# Fitting a nanobody to an AlpA family phage regulatory protein

How can a binder satisfy a surface that mixes positive charges, an acid, aromatic rings and exposed backbone? Each calls for different chemistry, and a nanobody must supply it from loops that also have to hold their shape. That is the problem posed by this site on an AlpA family phage regulatory protein from Alphaproteobacteria.

Target sequence: MTQQTPITETAVLSDILNELRLQNSQRSDLWDSGDIAHFFKMSKSHVYGRILCKKDFPRPVVIPTTETGGAKRWYAKEVKDWVKKFRKVA

Starting nanobody: QVQLVESGGGLVQPGGSLRLSCAASGFTFSDVNMNWYRQVPGQGLEWVTSILIDGDTDYADSVKGRFTVSRDNPKSTVSLQMNSLKPEDTGVYYCMANDPYDDDWVHWGQGTQVTVSS

The two are predicted to dock like this:
Amino acid sequence: MTQQTPITETAVLSDILNELRLQNSQRSDLWDSGDIAHFFKMSKSHVYGRILCKKDFPRPVVIPTTETGGAKRWYAKEVKDWVKKFRKVA
Amino acid sequence: QVQLVESGGGLVQPGGSLRLSCAASGFTFSDVNMNWYRQVPGQGLEWVTSILIDGDTDYADSVKGRFTVSRDNPKSTVSLQMNSLKPEDTGVYYCMANDPYDDDWVHWGQGTQVTVSS
């Protein structure tokens, strides 16, 4: 006895789930370099070399991970706001 | 094992100067950015200055023109010259190393106390 989900319904559900995941990622309070790379549609290597190095790019927060160690994270809103200054080029 | 050790803190009168030093070991010093942060009483951790692997520097507005960061890669040290000190500069100053290509590689020193008081 088999039940088959039509390929169209599976594809639609996959697209919906992927869209919800992307929207949730874009609403995240904190981003890592992978999230920034996804947002800019660049590789992490390009983000490190071309985006994070800019002096006007938002300064990260440092989240403590151990007594003396940590990780850099960025507020998603600040990154999105930084991009808005480039949207009008005419 | 990564180790960062700050020194040079102390008590100084307003308008005075101090030079902080941070000695690093356990990693390739020339491959990382070096930073100074401070913990001001009753406030969060505040970024003070950075010196990048290429020697480029940046400063918080509150310290520009008064503080100068430098690094000595052969000696694996970063220094912070603090001039024209104010009571609001009082706090624990931390050296921090970060890999510019790995956001999960961040290491802190133990901190050194700076007190600006008459």

All structures and binding effects here come from computation rather than measurement. Numbering is sequential along each chain, not an antibody scheme.

Initially, the binder's CDR3 loop reaches target Y48 and pairs with the backbone of target G70 and K72, while CDR2 meets target K55 and R59. In the framework, W47 rests on target R59, and W108 on target V62 and T68. Each candidate mutates the incumbent, the best binder so far.

## D56R, D58N, D103E and D104N

In CDR2, D56 and D58 form salt bridges with target K55 and R59. In CDR3, D103 hydrogen-bonds to target S33 and Y48, and D104 pairs with target R73. Does binding survive these mutations intact?

Prediction: yes, and it improves, making this the incumbent.

R56 and N58 hold no steady contact, and T57 loses its bond to target K55. E103 keeps its hydrogen bonds and adds one to the backbone of target S33, N104 hydrogen-bonds to target R73, and W108 gains target P64 and E67. Glutamate's extra reach may help, though no mutation is isolated.

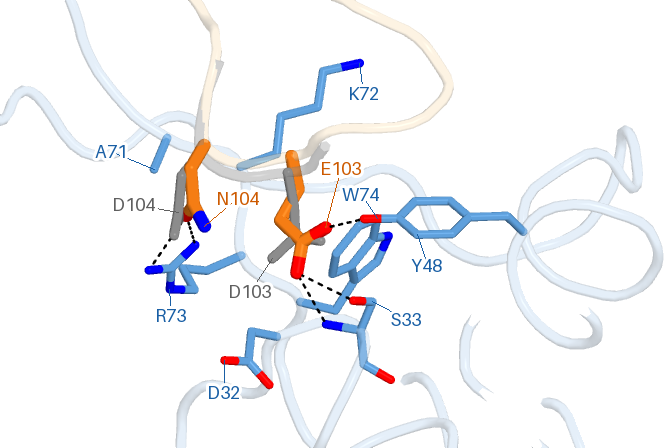
D103E and D104N near target S33, Y48 and R73, with old side chains gray, new ones orange and target residues blue. Throughout, dashed lines are the polar contacts of just the one model drawn; the text follows the consensus of the predictions, so the two can differ.

## Y101K, D102T and N104G

Y101 packs against target Y48, D102 grazes it, and N104 bonds to target R73. Do these mutations undermine what the incumbent does well?

Prediction: yes, severely.

No reliable pose emerges. Losing the ring and the amide may weaken the grip, while glycine could loosen the loop.

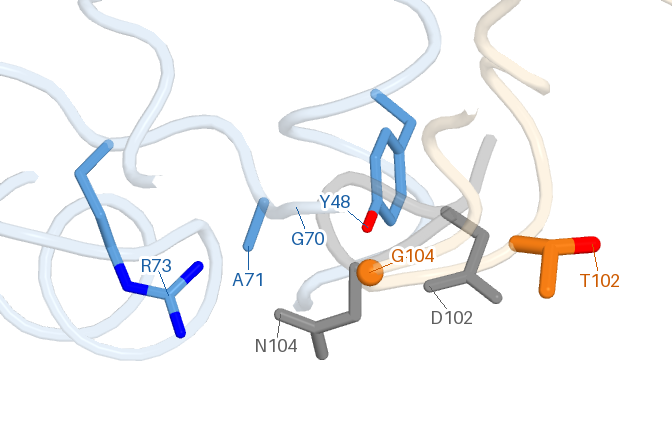
N104G and D102T, overlaid on the earlier pose, near target Y48 and R73.

## P100V and V106I

P100 brushes target Y48, while V106 lies against target G70 and A71. Are these mutations harmful or helpful to the complex?

Prediction: harmful.

V100 still brushes target Y48, and I106 adds target V62 and K72. However, the binder shifts: W47 leaves target R59, and W108 loses target P64 and its bond to E67. Extra bulk or the loss of proline's rigidity may cause that movement.

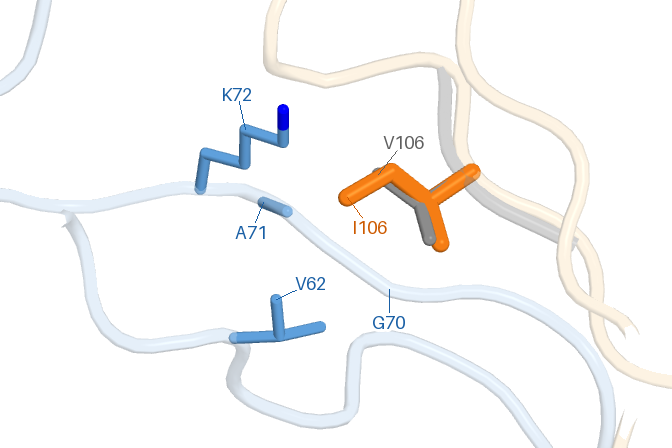
V106I near target V62, G70, A71 and K72, with the old binder overlaid on the new pose.

## D102N, E103D and N104S

D102 skims target Y48, E103 bonds to target S33 and Y48, and N104 to target R73. How does this candidate compare with the incumbent?

Prediction: it probably underperforms by a wide margin.

Its placement is uncertain. Aspartate at 103 gave a pose in the starting binder, so shortening that acid seems an incomplete explanation; its neighbours may matter too.

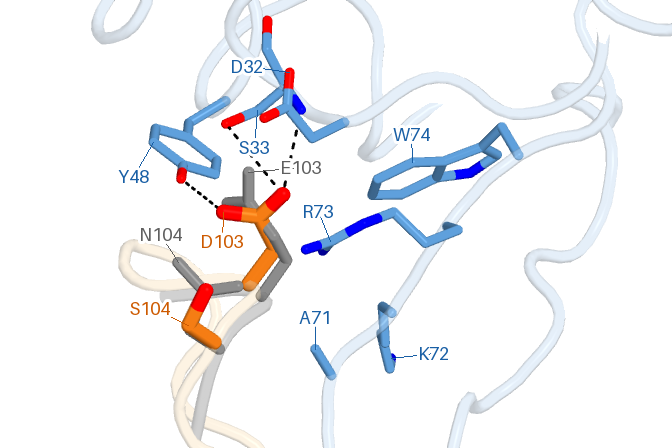
E103D and N104S near target S33, Y48 and R73.

## N98Y, Y101F, D102V and V106E

N98 rests on target K72, Y101 and D102 meet target Y48, and V106 covers target G70 and A71. Does binding come through intact?

Prediction: no, it weakens sharply.

No dependable pose is found. Glutamate at 106 puts a charge against a largely nonpolar patch, which could be costly, but any of these mutations may contribute.

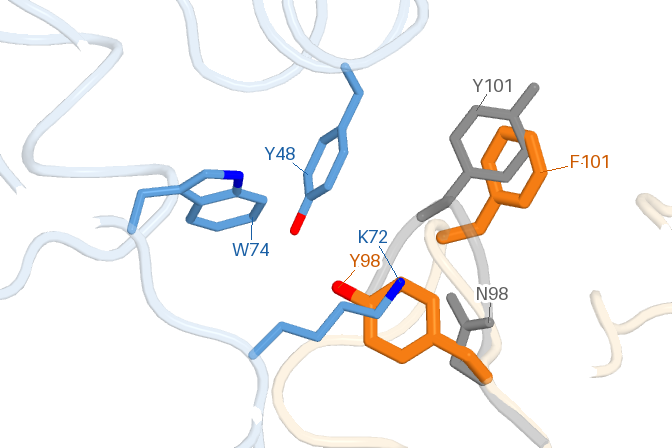
Y101F and N98Y, overlaid on the earlier pose, near target Y48, K72 and W74.

## Y101P, D102Y and E103L

Y101 and D102 face target Y48, and E103 bonds to both it and target S33. Does this candidate undermine the incumbent's strengths?

Prediction: yes, badly.

The complex has no clear arrangement. Leucine cannot reproduce glutamate's side-chain hydrogen bonds, and proline may distort the loop.

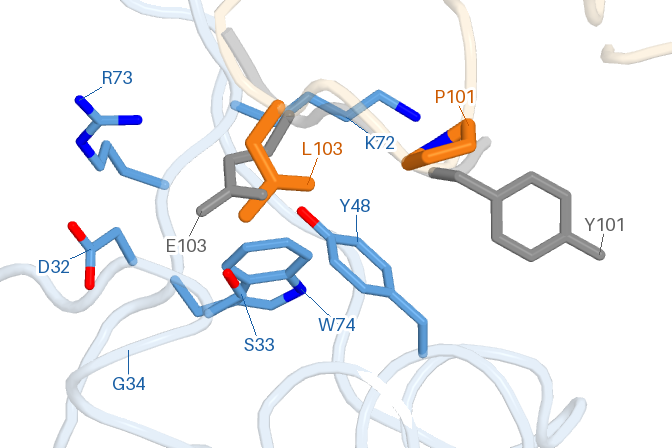
E103L and Y101P, overlaid on the earlier pose, near target S33, Y48 and W74.

## N98D and Y101R

N98 packs against target K72, while Y101 packs against target Y48 and shares a backbone hydrogen bond with it. Is this pair harmful or helpful?

Prediction: helpful, and it becomes the incumbent.

D98 adds a salt bridge to target K72. R101 only grazes target S45, Y48 and G49. V106 regains target V62, while W108 gives up target P64 and E67. The new charge pair plausibly outweighs the lost ring packing.

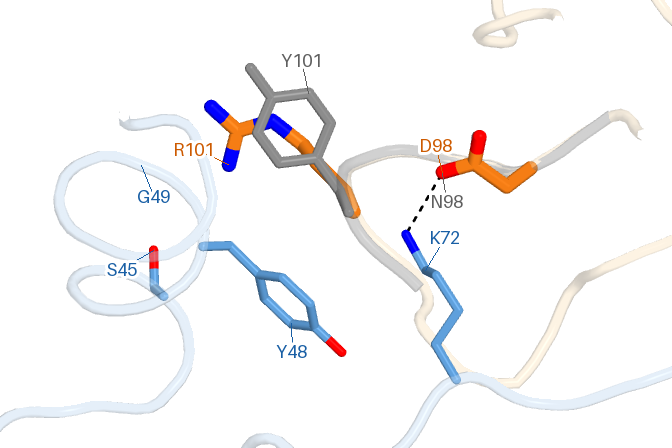
Y101R and N98D near target Y48 and K72, with the old binder overlaid on the new pose.

## D98Y, P100Y, R101V and E103A

D98 pairs with target K72, P100 and R101 brush target Y48, and E103 bonds to target S33 and Y48. How does this candidate measure up?

Prediction: it probably falls far below the incumbent.

No trustworthy pose results. Tyrosine cannot form the salt bridge and alanine lacks hydrogen-bonding side-chain atoms, so important polar anchors probably go together.

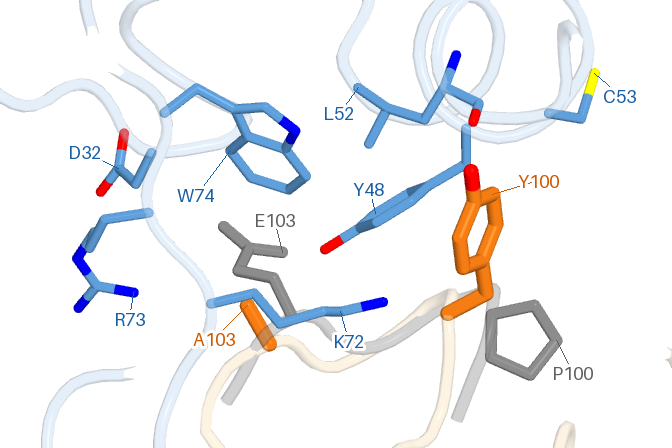
E103A and P100Y, overlaid on the earlier pose, near target Y48, K72 and W74.

## P100R, R101Y and D102S

P100, R101 and D102 all touch target Y48 lightly. Does binding survive their replacement?

Prediction: no, it weakens greatly.

The replacements still only skim target Y48, and E103 even gains a backbone hydrogen bond to it. These contacts do not explain the decline. Perhaps P100 or D102 helps shape the loop.

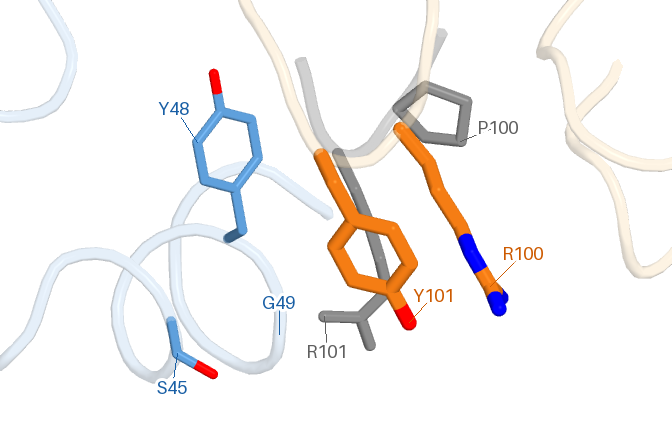
R101Y and P100R near target S45, Y48 and G49.

## D98E, R101A, D102Y and E103K

D98 bridges to target K72, R101 and D102 graze target Y48, and E103 sits near target D32, S33 and K72. Do these mutations undermine the interface?

Prediction: yes, heavily.

The binder finds no convincing position. Lysine at 103 might seem suited to the acidic target D32, but it cannot accept hydrogen bonds and may repel target K72.

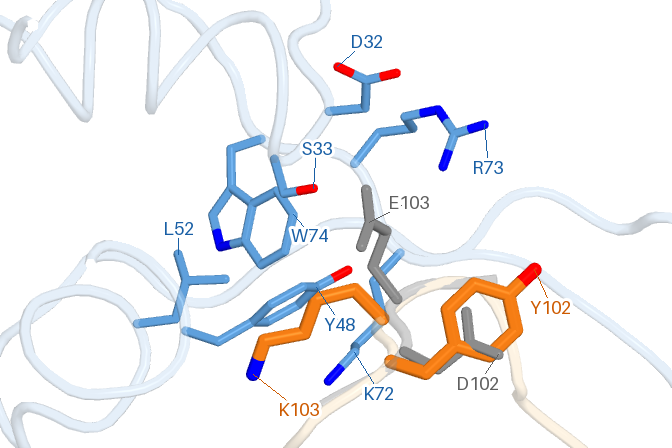
E103K and D102Y, overlaid on the earlier pose, near target D32, Y48 and K72.

## D98A, P100T and E103N

D98 pairs with target K72, P100 skims target Y48, and E103 bonds to target S33 and Y48. Do these mutations harm or help?

Prediction: they do great harm.

The pose is unresolved. Alanine forfeits the salt bridge, and asparagine, shorter than glutamate and neutral, may be a weaker hydrogen-bond partner.

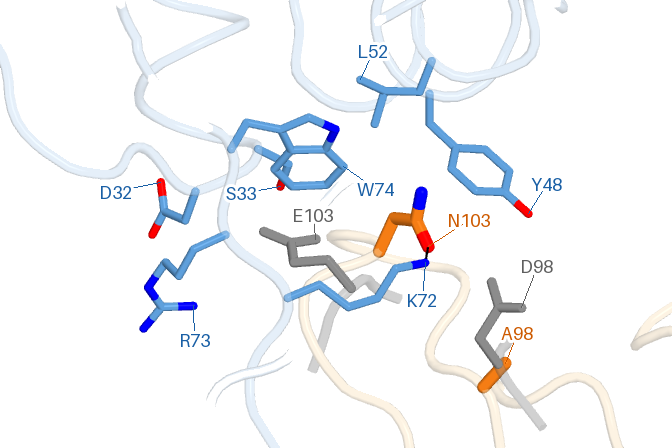
E103N and D98A near target S33, Y48 and K72.

## S50T, E103Q, N104M and V106I

S50 in CDR2 brushes target R59. E103 bonds to target S33 and Y48, N104 to target R73, and V106 packs around target V62 and A71. How does this candidate compare?

Prediction: it probably underperforms the incumbent considerably.

No firm pose appears. Glutamine keeps glutamate's length without its charge, methionine gives up the amide, and isoleucine adds bulk; the cost could be shared.

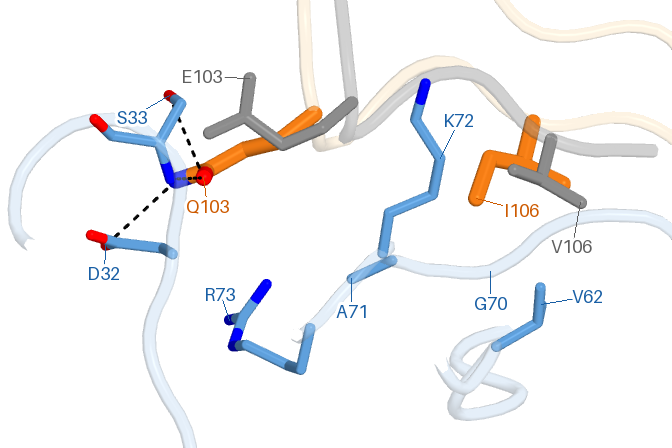
E103Q and V106I near target S33, V62 and A71.

## R101Q, D102L, N104F and V106L

R101 and D102 graze target Y48, N104 bonds to target R73, and V106 nestles against target V62 and G70 to K72. Does binding stay intact?

Prediction: no, it drops steeply.

Placement is unreliable even with D98 and E103 retained. Larger hydrophobic side chains may crowd the target's strand while sacrificing polar contact.

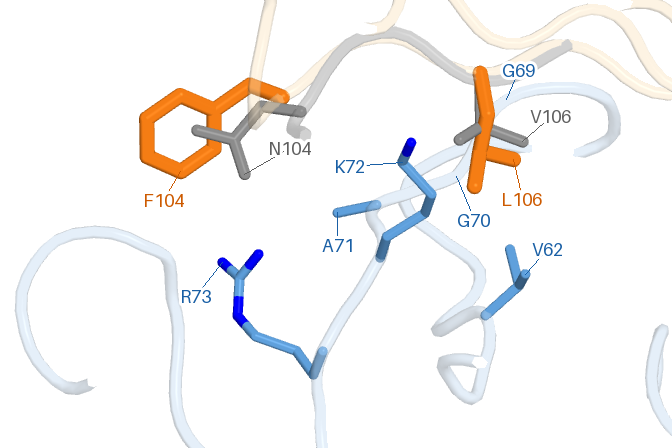
V106L and N104F, overlaid on the earlier pose, near target V62, A71 and R73.

## D102F and E103H

D102 has slight contact with target Y48, while E103 bonds to target S33 and Y48 and packs against target W74. Do rings here undermine the incumbent's fit?

Prediction: yes, drastically.

No credible pose remains. Histidine can hydrogen-bond, but probably not with glutamate's geometry, and the adjacent negative charge disappears too.

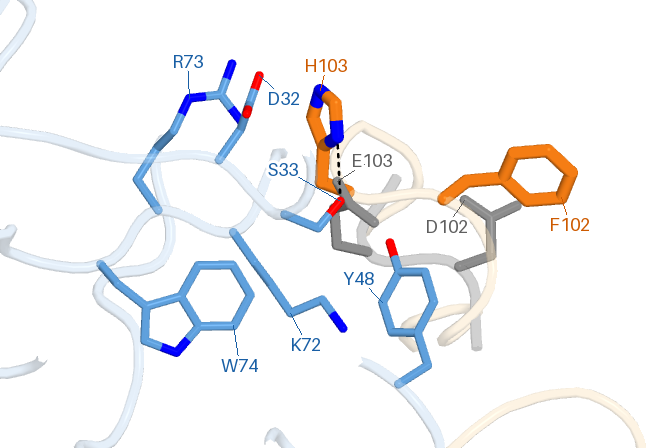
E103H and D102F near target S33, Y48 and W74.

## S50P, P100V, R101K and N104Q

S50 skims target R59, P100 and R101 skim target Y48, and N104 bonds to target R73. Is this set harmful or helpful?

Prediction: very harmful.

The binder has no well-defined position. The lysine and glutamine substitutions are conservative, but adding one proline and removing another could disturb the backbone.

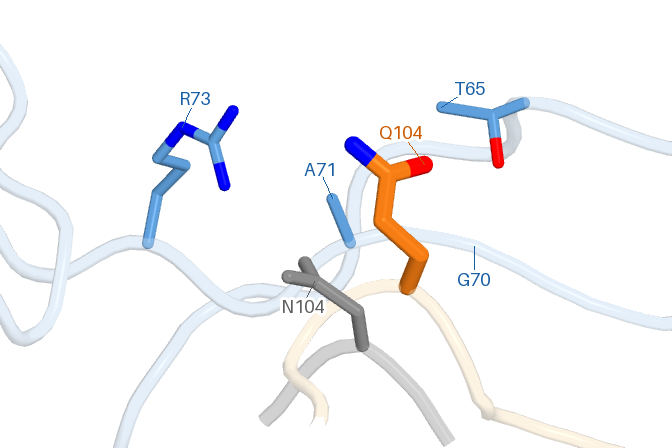
N104Q near target A71 and R73.

## R101L, D102N, E103T and V106N

R101 and D102 brush target Y48, E103 bonds to target S33 and Y48, and V106 packs against target V62 and A71. Where does this candidate stand?

Prediction: probably far behind the incumbent.

The pose is uncertain. Threonine may be too short for glutamate's partners, and asparagine brings polarity to a nonpolar contact.

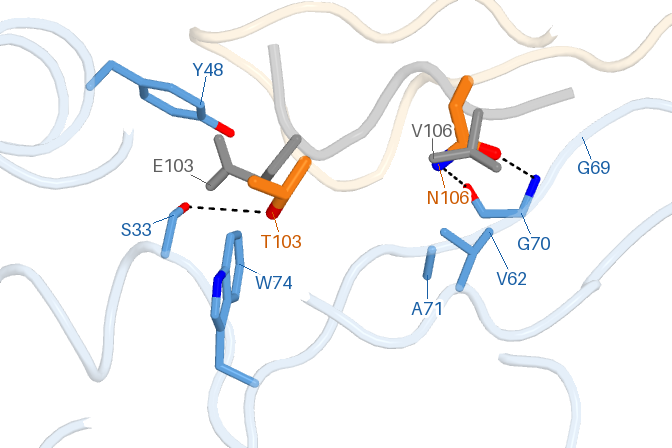
E103T and V106N near target S33, Y48, V62 and A71.

## D98Q, D99E, E103Q and N104P

D98 pairs with target K72, which D99 grazes. E103 bonds to target S33 and Y48, and N104 to target R73. Does binding survive?

Prediction: no, it deteriorates markedly.

No reliable complex emerges. The glutamines remove negative charge near target K72, and proline may strain the adjoining backbone pairing.

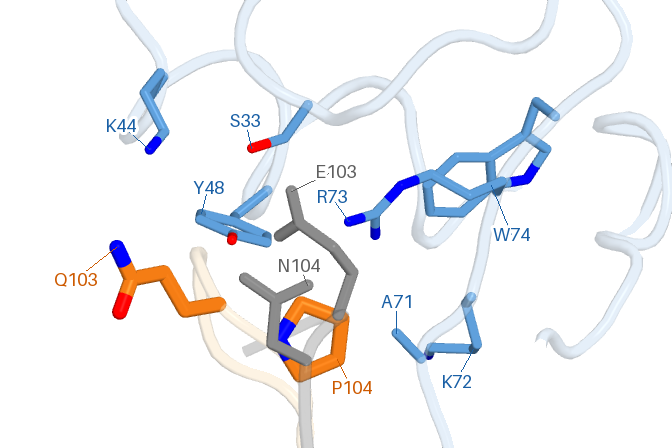
E103Q and N104P, overlaid on the earlier pose, near target S33, K72 and R73.

## R56E, D98H, R101L and H107R

R56 grazes target C53, D98 bridges to target K72, R101 brushes target Y48, and H107 skims target T68 and G69. Do these mutations undermine the incumbent's hold?

Prediction: yes, substantially.

E56 gains a salt bridge to target K55, and E103 a backbone hydrogen bond to target Y48. L101 and R107 remain light contacts, and H98 meets target K72 through a hydrogen bond instead of a salt bridge. Charge pairing may matter more there than at target K55.

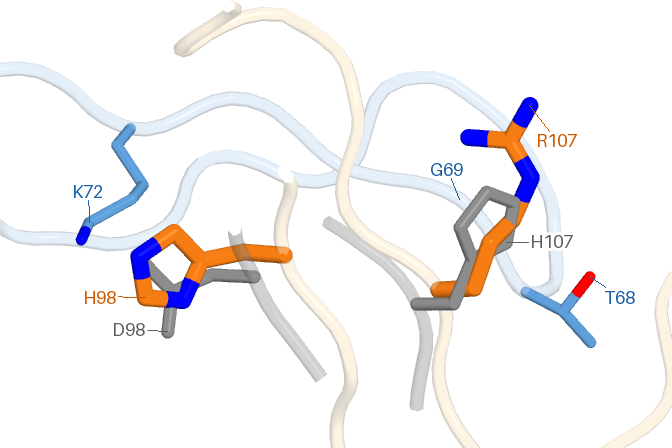
D98H and H107R near target T68, G69 and K72.

## L52N, D54N and R101F

The binder's L52 and D54, in CDR2, have no steady target contact, and R101 skims target S45, Y48 and G49. Are these mutations harmful or helpful?

Prediction: helpful, and this candidate becomes the incumbent.

Both asparagines remain without steady contact, while F101 packs against target Y48. Ring-to-ring packing is the likeliest benefit, though indirect CDR2 effects are possible. The earlier candidate containing F101 probably suffered from its other mutations.

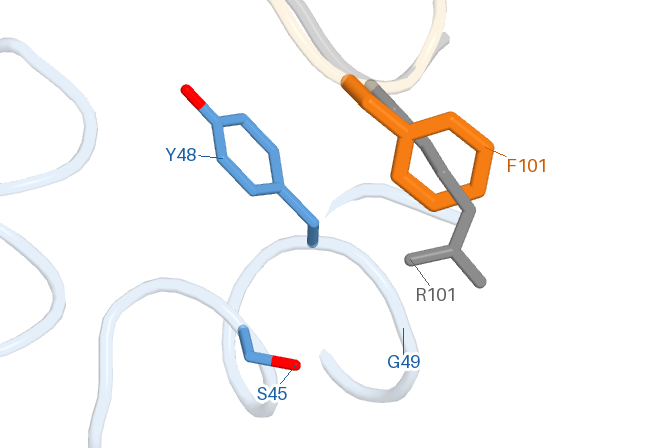
R101F near target S45, Y48 and G49.

## What this target wants

That last candidate is the best overall, predicted to bind far better than the start, with a confidently modelled interface. It carries L52N, D54N, D56R, D58N, N98D, Y101F, D103E and D104N.

Final nanobody: QVQLVESGGGLVQPGGSLRLSCAASGFTFSDVNMNWYRQVPGQGLEWVTSININGRTNYADSVKGRFTVSRDNPKSTVSLQMNSLKPEDTGVYYCMADDPFDENWVHWGQGTQVTVSS

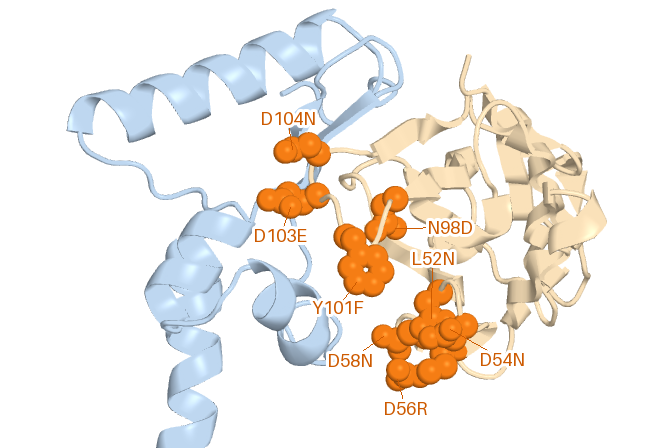
The final complex, with the target pale blue, the binder pale orange and side chains that differ from the start as orange spheres.

The predictions favor an interface led by CDR3: aspartate at 98 for target K72, phenylalanine at 101 against target Y48, and glutamate at 103 bonding to target S33 and Y48, despite the nearby acid of target D32. They favor a small amide at 104 for target R73 and compact valine at 106 against target V62 and A71.

Binder positions 103, 106 and 108 pair with the backbone of target K72, G70 and T68. W108 and W47 add packing against target V62 and R59, and N58 rests on target K55. The original CDR2 salt bridges appear dispensable.

The predictions disfavor removing the charge at 98 or 103, enlarging 104 or 106, and replacing P100 or D102, light as their contacts are. Because mutations always came in groups, these preferences remain inferences about individual positions.